# A nanobody against a Pseudomonas DUF7683 protein

How does a binder cover hydrophobic side chains while satisfying the charged and polar groups between them? This site on a DUF7683 domain-containing protein from Pseudomonas poses that problem, with aromatic and aliphatic residues lying beside acidic loops. The binder is a 117-residue nanobody (VHH). All structures and outcomes here are computed predictions, and no binding was measured.

Target sequence: MKHKIMGVVDGDDFATYETTLGIDGEALAKIMNWSQKEDHLYDYELSAAQIEALEKACSIELPRNLLLFLTSSN

Starting binder: QLQLVESGGGLVQAGGSLRLSCTASGSAYRMGWFRQGPGKEREFVAVISLRFGRTYYVDSVKGRFTISRDNAKNTLYLQMNSLKSEDTAVYYCAADTSTYGGGFDYWGKGTRVTVSS

Computed backbone of the complex, before any changes:
Amino acid sequence: MKHKIMGVVDGDDFATYETTLGIDGEALAKIMNWSQKEDHLYDYELSAAQIEALEKACSIELPRNLLLFLTSSN
Amino acid sequence: QLQLVESGGGLVQAGGSLRLSCTASGSAYRMGWFRQGPGKEREFVAVISLRFGRTYYVDSVKGRFTISRDNAKNTLYLQMNSLKSEDTAVYYCAADTSTYGGGFDYWGKGTRVTVSS
């Protein structure tokens, strides 16, 4: 399972930023407040708190000038 | 209001292929395929993020099934290759039209796939 952050300029339909998260699945589920097996099937717009938690967990810097979404694939 | 109409089901021999189609009457953020086999709970098969083009498959079909979308026709496809008897099920198209995560809110009536050994 691969988890990515997609960044979209507000008002646009396409991502202009993409990065792959190196994060443990349980840690990600806690940050996202996932409780169901199928919760990873959706695209999620990230809150400021979730962005900060992901930056800390993954030791990365995420752009704040974009709308950020978490998407999962395999 | 979103209507989903599946087609392409049928009887096929093990090892064969089928392509399922789902025509949607409107837009969605995510679309997917679920299936329900005889005496089983409905299970997830495949999903595509229409905004980002990202796909996810249940392990049992990964490498054999391919989900795709024709945006111009507003049609979702499931290409099923190397079919097995355990793939026998009613296949449902589903759509998520909300930006809020938590479920597929529109469902088709299903198309039956029977895989004979």
């Amino acid at each position: 399972m691969k988890h990515k952050i997609m960044g979209v300029v507000d008002g646009d339909d396409f991502a202009t930023y993409e990065t792959t998260l190196g994060i443990d699945g349980e840690a990600l589920a806690k940050i996202m407040n996932w409780s169901q097996k199928e919760d990873h099937l959706y695209d999620y717009e990230l809150s400021a708190a979730q962005i900060e938690a992901l930056e800390k967990a993954c030791s990365i810097e995420l752009p704040r000038n974009l709308l950020l979404f978490l998407t999962s694939s395999n | 209001q979103l209507q989903l109409v599946e087609s392409g089901g049928g009887l096929v021999q093990a090892g064969g292929s089928l392509r399922l189609s789902c025509t949607a009457s409107g837009s969605a953020y995510r679309m997917g395929w679920f299936r329900q086999g005889p005496g089983k709970e409905r299970e997830f098969v495949a999903v595509i993020s229409l905004r980002f083009g990202r796909t996810y498959y249940v392990d049992s079909v990964k490498g054999r099934f391919t989900i795709s979308r024709d945006n111009a026709k507003n049609t979702l496809y499931l290409q099923m290759n190397s079919l097995k008897s355990e793939d026998t099920a009613v296949y449902y198209c589903a759509a998520d039209t909300s930006t809020y995560g938590g479920g597929f809110d529109y469902w088709g009536k299903g198309t039956r796939v029977t895989v004979s050994s």

Numbering is sequential along each chain and follows no antibody convention. Each trial mutates the template, meaning the best binder so far, and is compared with it. Only improvements are carried forward.

## The binder's loops and the edge of the site

Trial 1. Imagine a binder that differs from the start only by T99Y. How would its affinity compare?

Prediction: Higher affinity, and T99Y enters the template. Binder Thr99 has no stable partner, whereas tyrosine reaches the target's Gly11, Asp12 and Leu67 and hydrogen-bonds to the backbone of the first two. Binder Tyr29 and Arg51 also gain hydrogen bonds to target Asp13. The longer side chain probably spans a gap that threonine cannot.

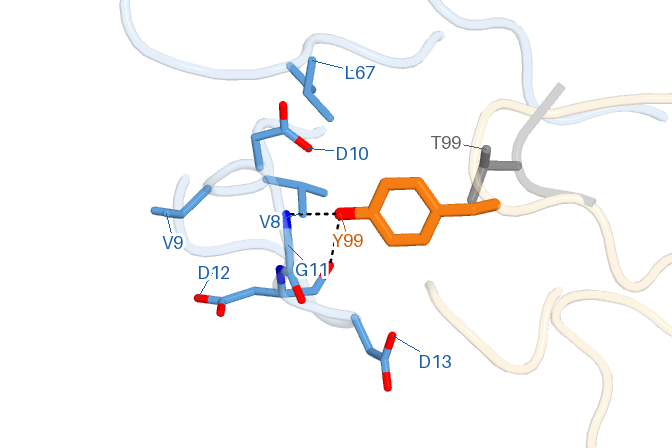
T99Y near target Gly11, Asp12 and Leu67, with the old binder laid onto the new pose, the old side chain gray, the new one orange and target residues blue. In every panel, a dashed line is a polar contact in that particular model; the discussion ignores those that don't recur across predictions.

Trial 2. What is the binding outcome of R51E?

Prediction: A large reduction. Binder Arg51 hydrogen-bonds to the backbone of target Asp12 and Asp13 and rests against Phe69. The glutamate variant cannot be placed reliably, so its contacts are unknown. Repulsion from this acidic loop is a plausible cause.

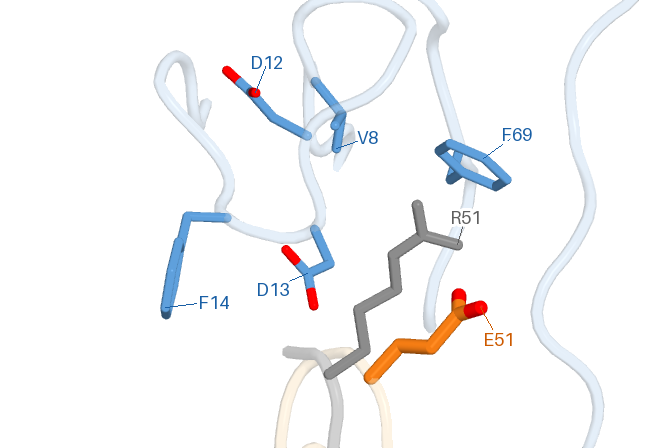
R51E beside target Asp12, Asp13 and Phe69.

Trial 3. Does G102P improve or worsen binding?

Prediction: It worsens it. Binder Gly102 only grazes target Tyr42 and Asp43. Proline settles against Tyr42, and binder Gly103 gains a backbone hydrogen bond to that residue. However, binder Tyr29 and Tyr99 lose their hydrogen bonds to target Asp13 and Gly11, respectively. A stiffer loop may improve local fit at a cost elsewhere.

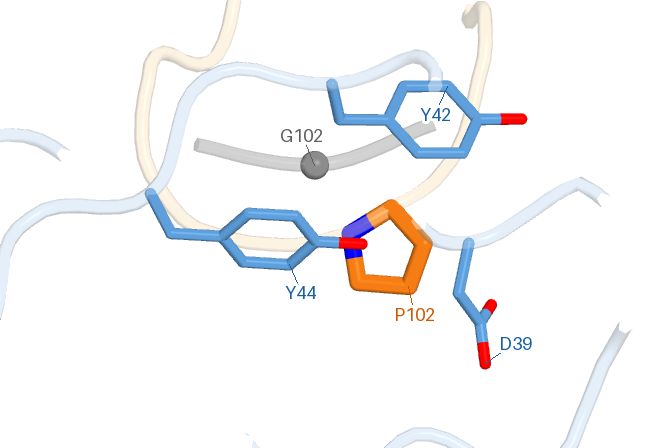
G102P near target Asp39, Tyr42 and Tyr44, with the old binder laid onto the new pose.

Trial 4. At a best estimate, does Y100N strengthen, weaken or preserve binding?

Prediction: It weakens binding. Binder Tyr100 hydrogen-bonds to target Asp10 and lies against Leu67, while asparagine makes no lasting contact, probably because it is too short. Next door, binder Tyr99 picks up target Phe69 but lets go of Gly11.

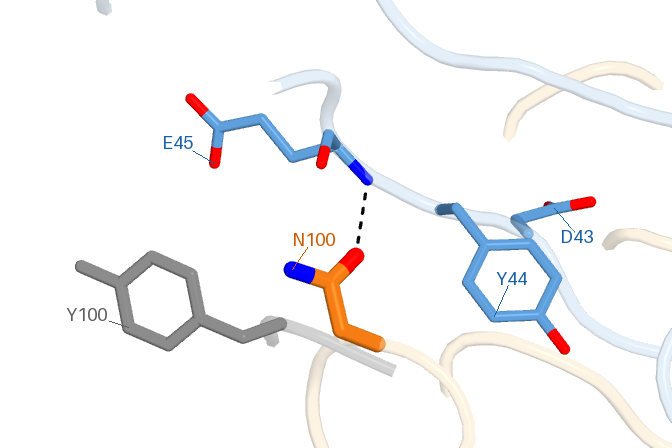
Y100N with target Asp43, Tyr44 and Glu45, with the old binder laid onto the new pose.

## Around the target's Tyr42, Asp43 and Thr71

Trial 5. Would R30N/R54S be a gain or a loss for binding?

Prediction: A gain, and both mutations join the template. Binder Asn30 keeps arginine's hydrogen bond to the backbone of target Leu41, while giving up its packing against Tyr42 and Asp43. Binder Arg54 bonds to target Ser73 but sits near the positively charged Lys4, whereas Ser54 bonds to target Thr71. Relief of charge repulsion may help, although neither mutation is tested alone.

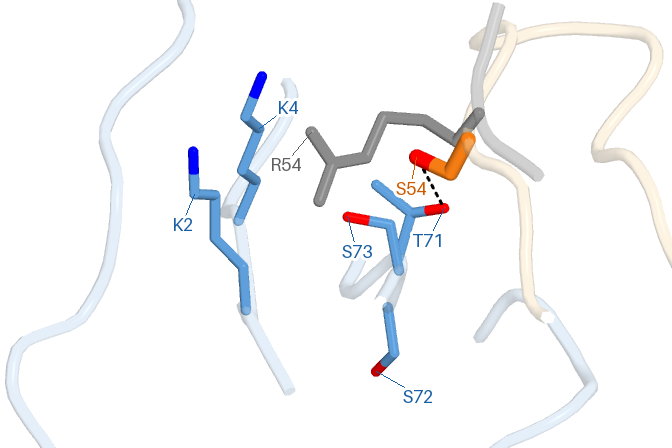
R54S among target Lys4, Thr71 and Ser73.

Trial 6. Suppose the template changes only by S49H/S54Q. How would its affinity compare?

Prediction: Lower affinity. Binder His49 retains serine's hydrogen bond to target Asp43 and presses against both Asp43 and Tyr42, while binder Val47 loses touch with target Leu41. Glutamine at binder position 54 exchanges target Thr71 for Ser73. Either larger side chain could be disturbing the fit.

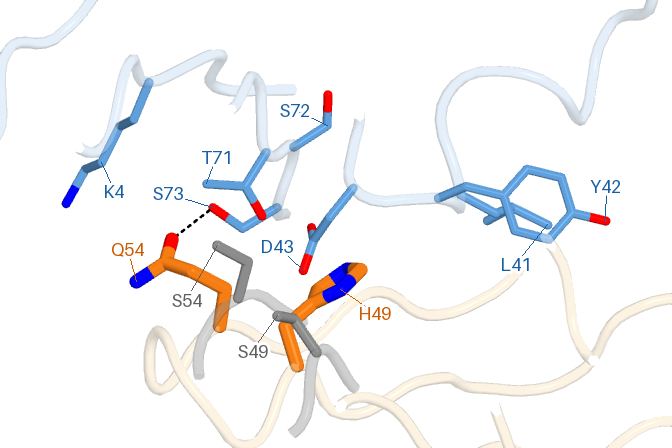
S49H/S54Q with target Tyr42, Asp43, Thr71 and Ser73.

Trial 7. What does F104L do to binding?

Prediction: A large reduction. Both phenylalanine and leucine lie against target Tyr42, and binder Asn30 even gains contact with that ring, so the contacts alone do not explain the drop. Perhaps a flat aromatic face suits Tyr42 much better than a branched aliphatic one.

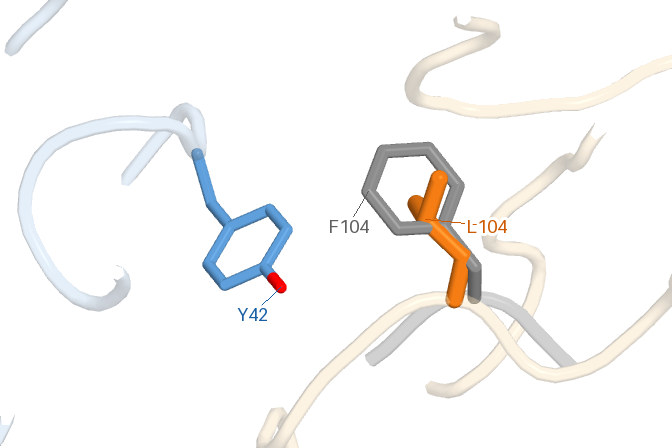
F104L beside target Tyr42.

Trial 8. Is binding improved or worsened by S49N?

Prediction: It is greatly worsened. Like serine, binder Asn49 hydrogen-bonds to target Asp43, and it adds packing there. No lost contact accounts for the result. The amide may crowd a spot where a small hydroxyl already has favorable geometry.

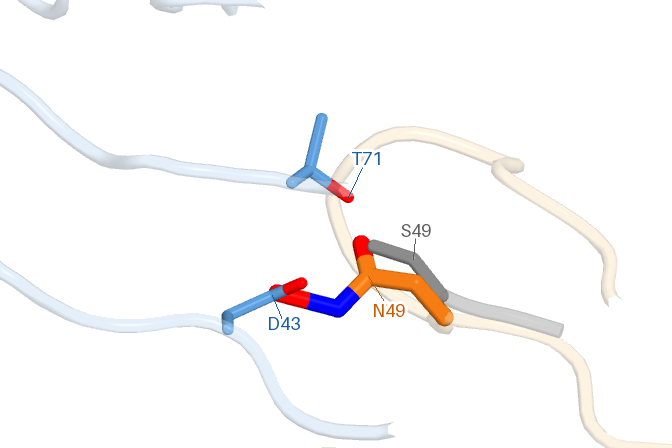
S49N near target Asp43 and Thr71.

Trial 9. Would you expect D96R to strengthen, weaken or preserve binding?

Prediction: It strengthens binding greatly, and D96R joins the template. Binder Asp96 and Arg96 both rest against target Tyr42, but arginine adds a hydrogen bond to the backbone of Asp43. Binder Asn30 now bonds to that backbone too and nestles against both target residues. Replacing a negative charge with a long, positive hydrogen-bond donor probably suits this acidic loop.

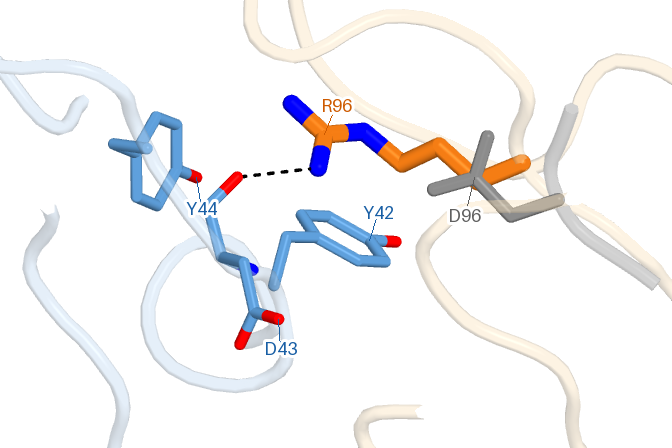
D96R beside target Tyr42, Asp43 and Tyr44.

Trial 10. Is F52V/F104V a gain or a loss?

Prediction: A large loss. Binder Phe52 spreads across the target's Met6, Val8, Ala15, Asp43, Phe69 and Thr71, of which valine reaches only Met6. Binder Val104 merely brushes target Tyr42, and binder Ser54 loses its packing against target Thr71. Both valines seem too small to replace the rings, though their shares of the loss cannot be separated.

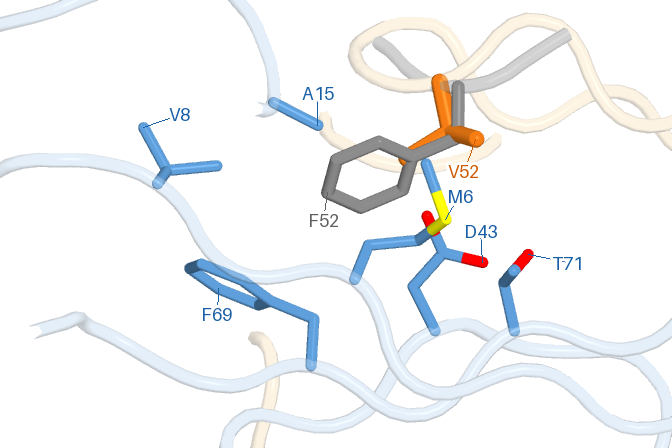
F52V among target Met6, Val8, Ala15, Phe69 and Thr71.

Trial 11. Picture the template with R96M/G103K. How would its affinity compare?

Prediction: Much lower affinity. Binder Met96 stays against target Tyr42 but cannot make arginine's hydrogen bond to the Asp43 backbone. Binder Lys103 hardly meets Tyr42, losing the backbone hydrogen bond that glycine makes there. Binder Asn30 also shifts from target Tyr42 and Asp43 back to Leu41. Either mutation, or both, could be unsettling this polar network.

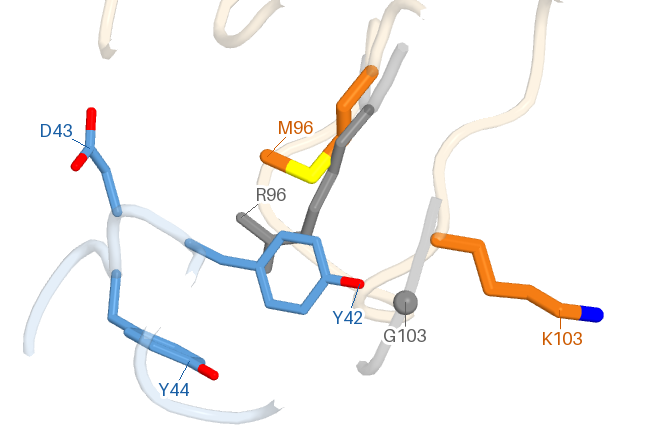
R96M/G103K with target Tyr42, Asp43 and Tyr44.

## The target's termini and its acidic central loop

Trial 12. What is the binding outcome of T55S?

Prediction: No meaningful shift, so the template keeps Thr55. With either side chain, this binder position makes a backbone-to-backbone hydrogen bond with target Asn74. Threonine's methyl group appears to be dispensable.

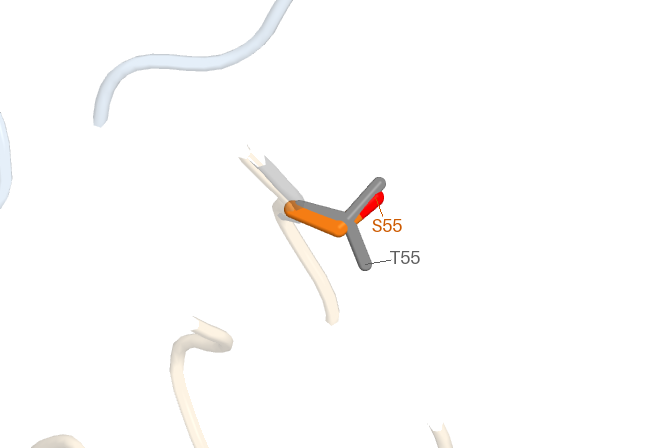
T55S, with no target residue close enough to draw.

Trial 13. Does T55I improve or worsen binding?

Prediction: Neither; it looks neutral. The backbone bond to target Asn74 survives, although binder Tyr56 loses its hydrogen bond to target His40. Together with T55S, this suggests that a position working through its backbone can accept quite different side chains.

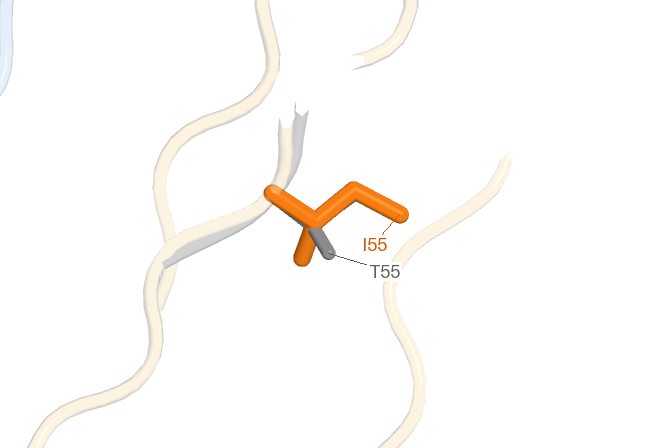
T55I, with no target residue within drawing range.

Trial 14. By your estimate, does R96D/Y99S strengthen, weaken or preserve binding?

Prediction: It weakens binding. In the current template, binder Tyr99 has different partners from those in trial 1, lying across target Asp43, Tyr44, Glu45 and Phe69. Serine holds on to none of them. Binder Asp96 keeps target Tyr42 but loses the bond to the Asp43 backbone, and binder Asn30 stops packing against both. Each mutation removes a side chain favored earlier, so both may contribute.

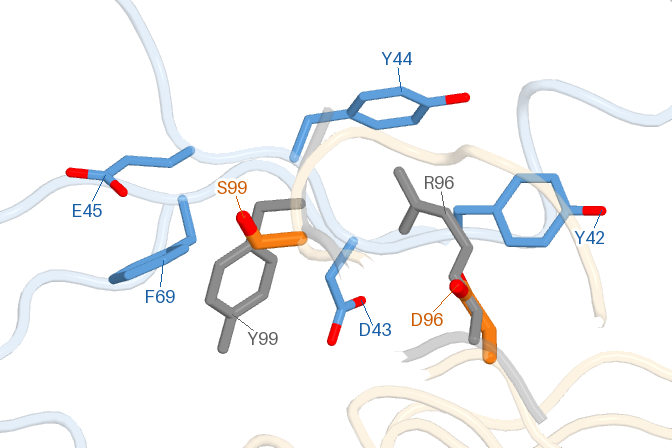
R96D/Y99S with target Tyr42, Asp43, Tyr44, Glu45 and Phe69.

Trial 15. Would Y56H be a gain or a loss?

Prediction: Neither one, and Tyr56 stays. This binder tyrosine touches the target's Met1, His40, Leu41, Ser73 and Asn74, with a hydrogen bond to His40. Histidine keeps Met1, Leu41 and Asn74 and bonds to Asn74 instead. The smaller polar ring apparently does an equivalent job.

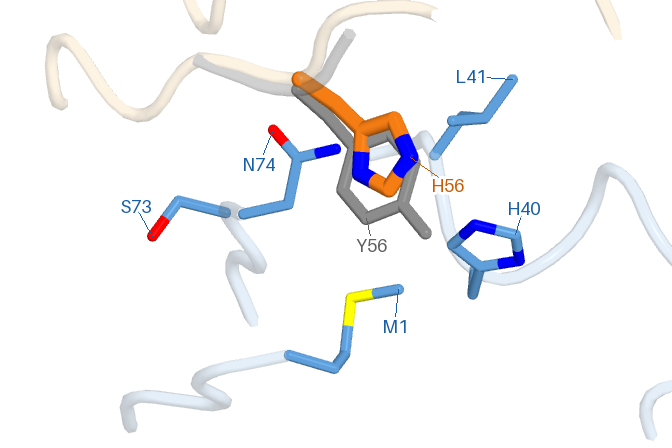
Y56H among target Met1, His40, Leu41, Ser73 and Asn74.

Trial 16. Consider a binder that differs from the template only by S49D. How would its affinity compare?

Prediction: Much lower affinity. Binder Ser49 hydrogen-bonds to target Asp43, whereas aspartate sets a negative charge against it. Binder Asn30 also loses its hold on target Tyr42 and Asp43. Repulsion probably contributes, but neutral asparagine also fares badly here, which suggests that serine's particular fit matters as well.

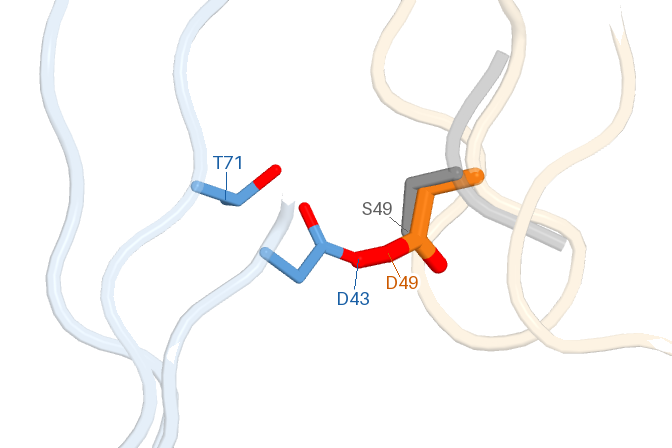
S49D near target Asp43 and Thr71.

Trial 17. What happens to binding with N30V/Y99N?

Prediction: A reduction. Valine lacks the amide of binder Asn30, loses the hydrogen bond to the target's Asp43 backbone and only skims Leu41, Tyr42 and Asp43. Binder Asn99 finds no steady partner where tyrosine covers target Asp43, Tyr44, Glu45 and Phe69. Both changes plausibly cost something, but this pair cannot apportion the loss.

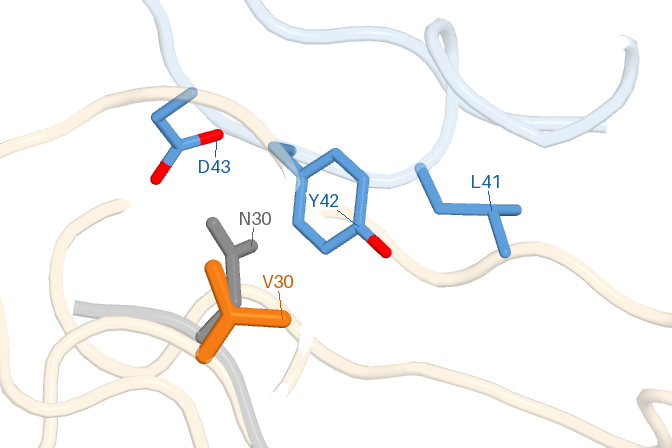
N30V beside target Leu41, Tyr42 and Asp43.

## The whole interface

The best design of the series carries R30N/R54S/D96R/T99Y. It is predicted to bind far better than the start, and its interface is modelled with confidence.

Final binder: QLQLVESGGGLVQAGGSLRLSCTASGSAYNMGWFRQGPGKEREFVAVISLRFGSTYYVDSVKGRFTISRDNAKNTLYLQMNSLKSEDTAVYYCAARTSYYGGGFDYWGKGTRVTVSS

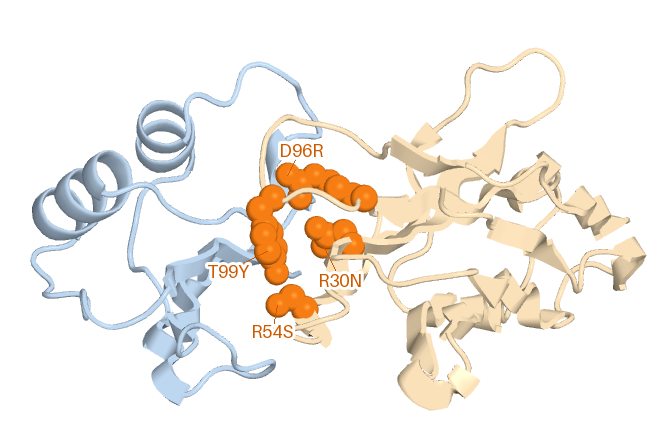
The final complex, with the target pale blue, the binder pale orange and side chains that differ from the start shown as orange spheres.

What does this target want from a binder? Around its Tyr42 and Asp43, the predictions favor hydrogen-bond donors with the appropriate reach: a small serine at binder position 49 and a long arginine at 96. Binder Asn30 and the backbone of Gly103 share in that network, though neither is tested alone. Binder Arg51 supplies a positive donor for the loop containing target Asp12.

The predictions also favor aromatic rings, with binder Phe52 over the target's hydrophobic strand surface, Phe104 against target Tyr42, and tyrosines at binder positions 99 and 100, both of which finally contact target Glu45. Binder Phe44 and Val47 cover target Leu41 but are never varied. Near target Lys4, a small neutral residue at binder position 54 looks suitable, on the evidence of paired mutations only. Binder position 55 tolerates serine or isoleucine, and 56 accepts histidine.

The changes to avoid, by these predictions, are acidic residues at binder positions 49, 51 and 96, larger side chains at 49, proline at 102, and smaller nonaromatic replacements for the rings at 52, 99, 100 and 104.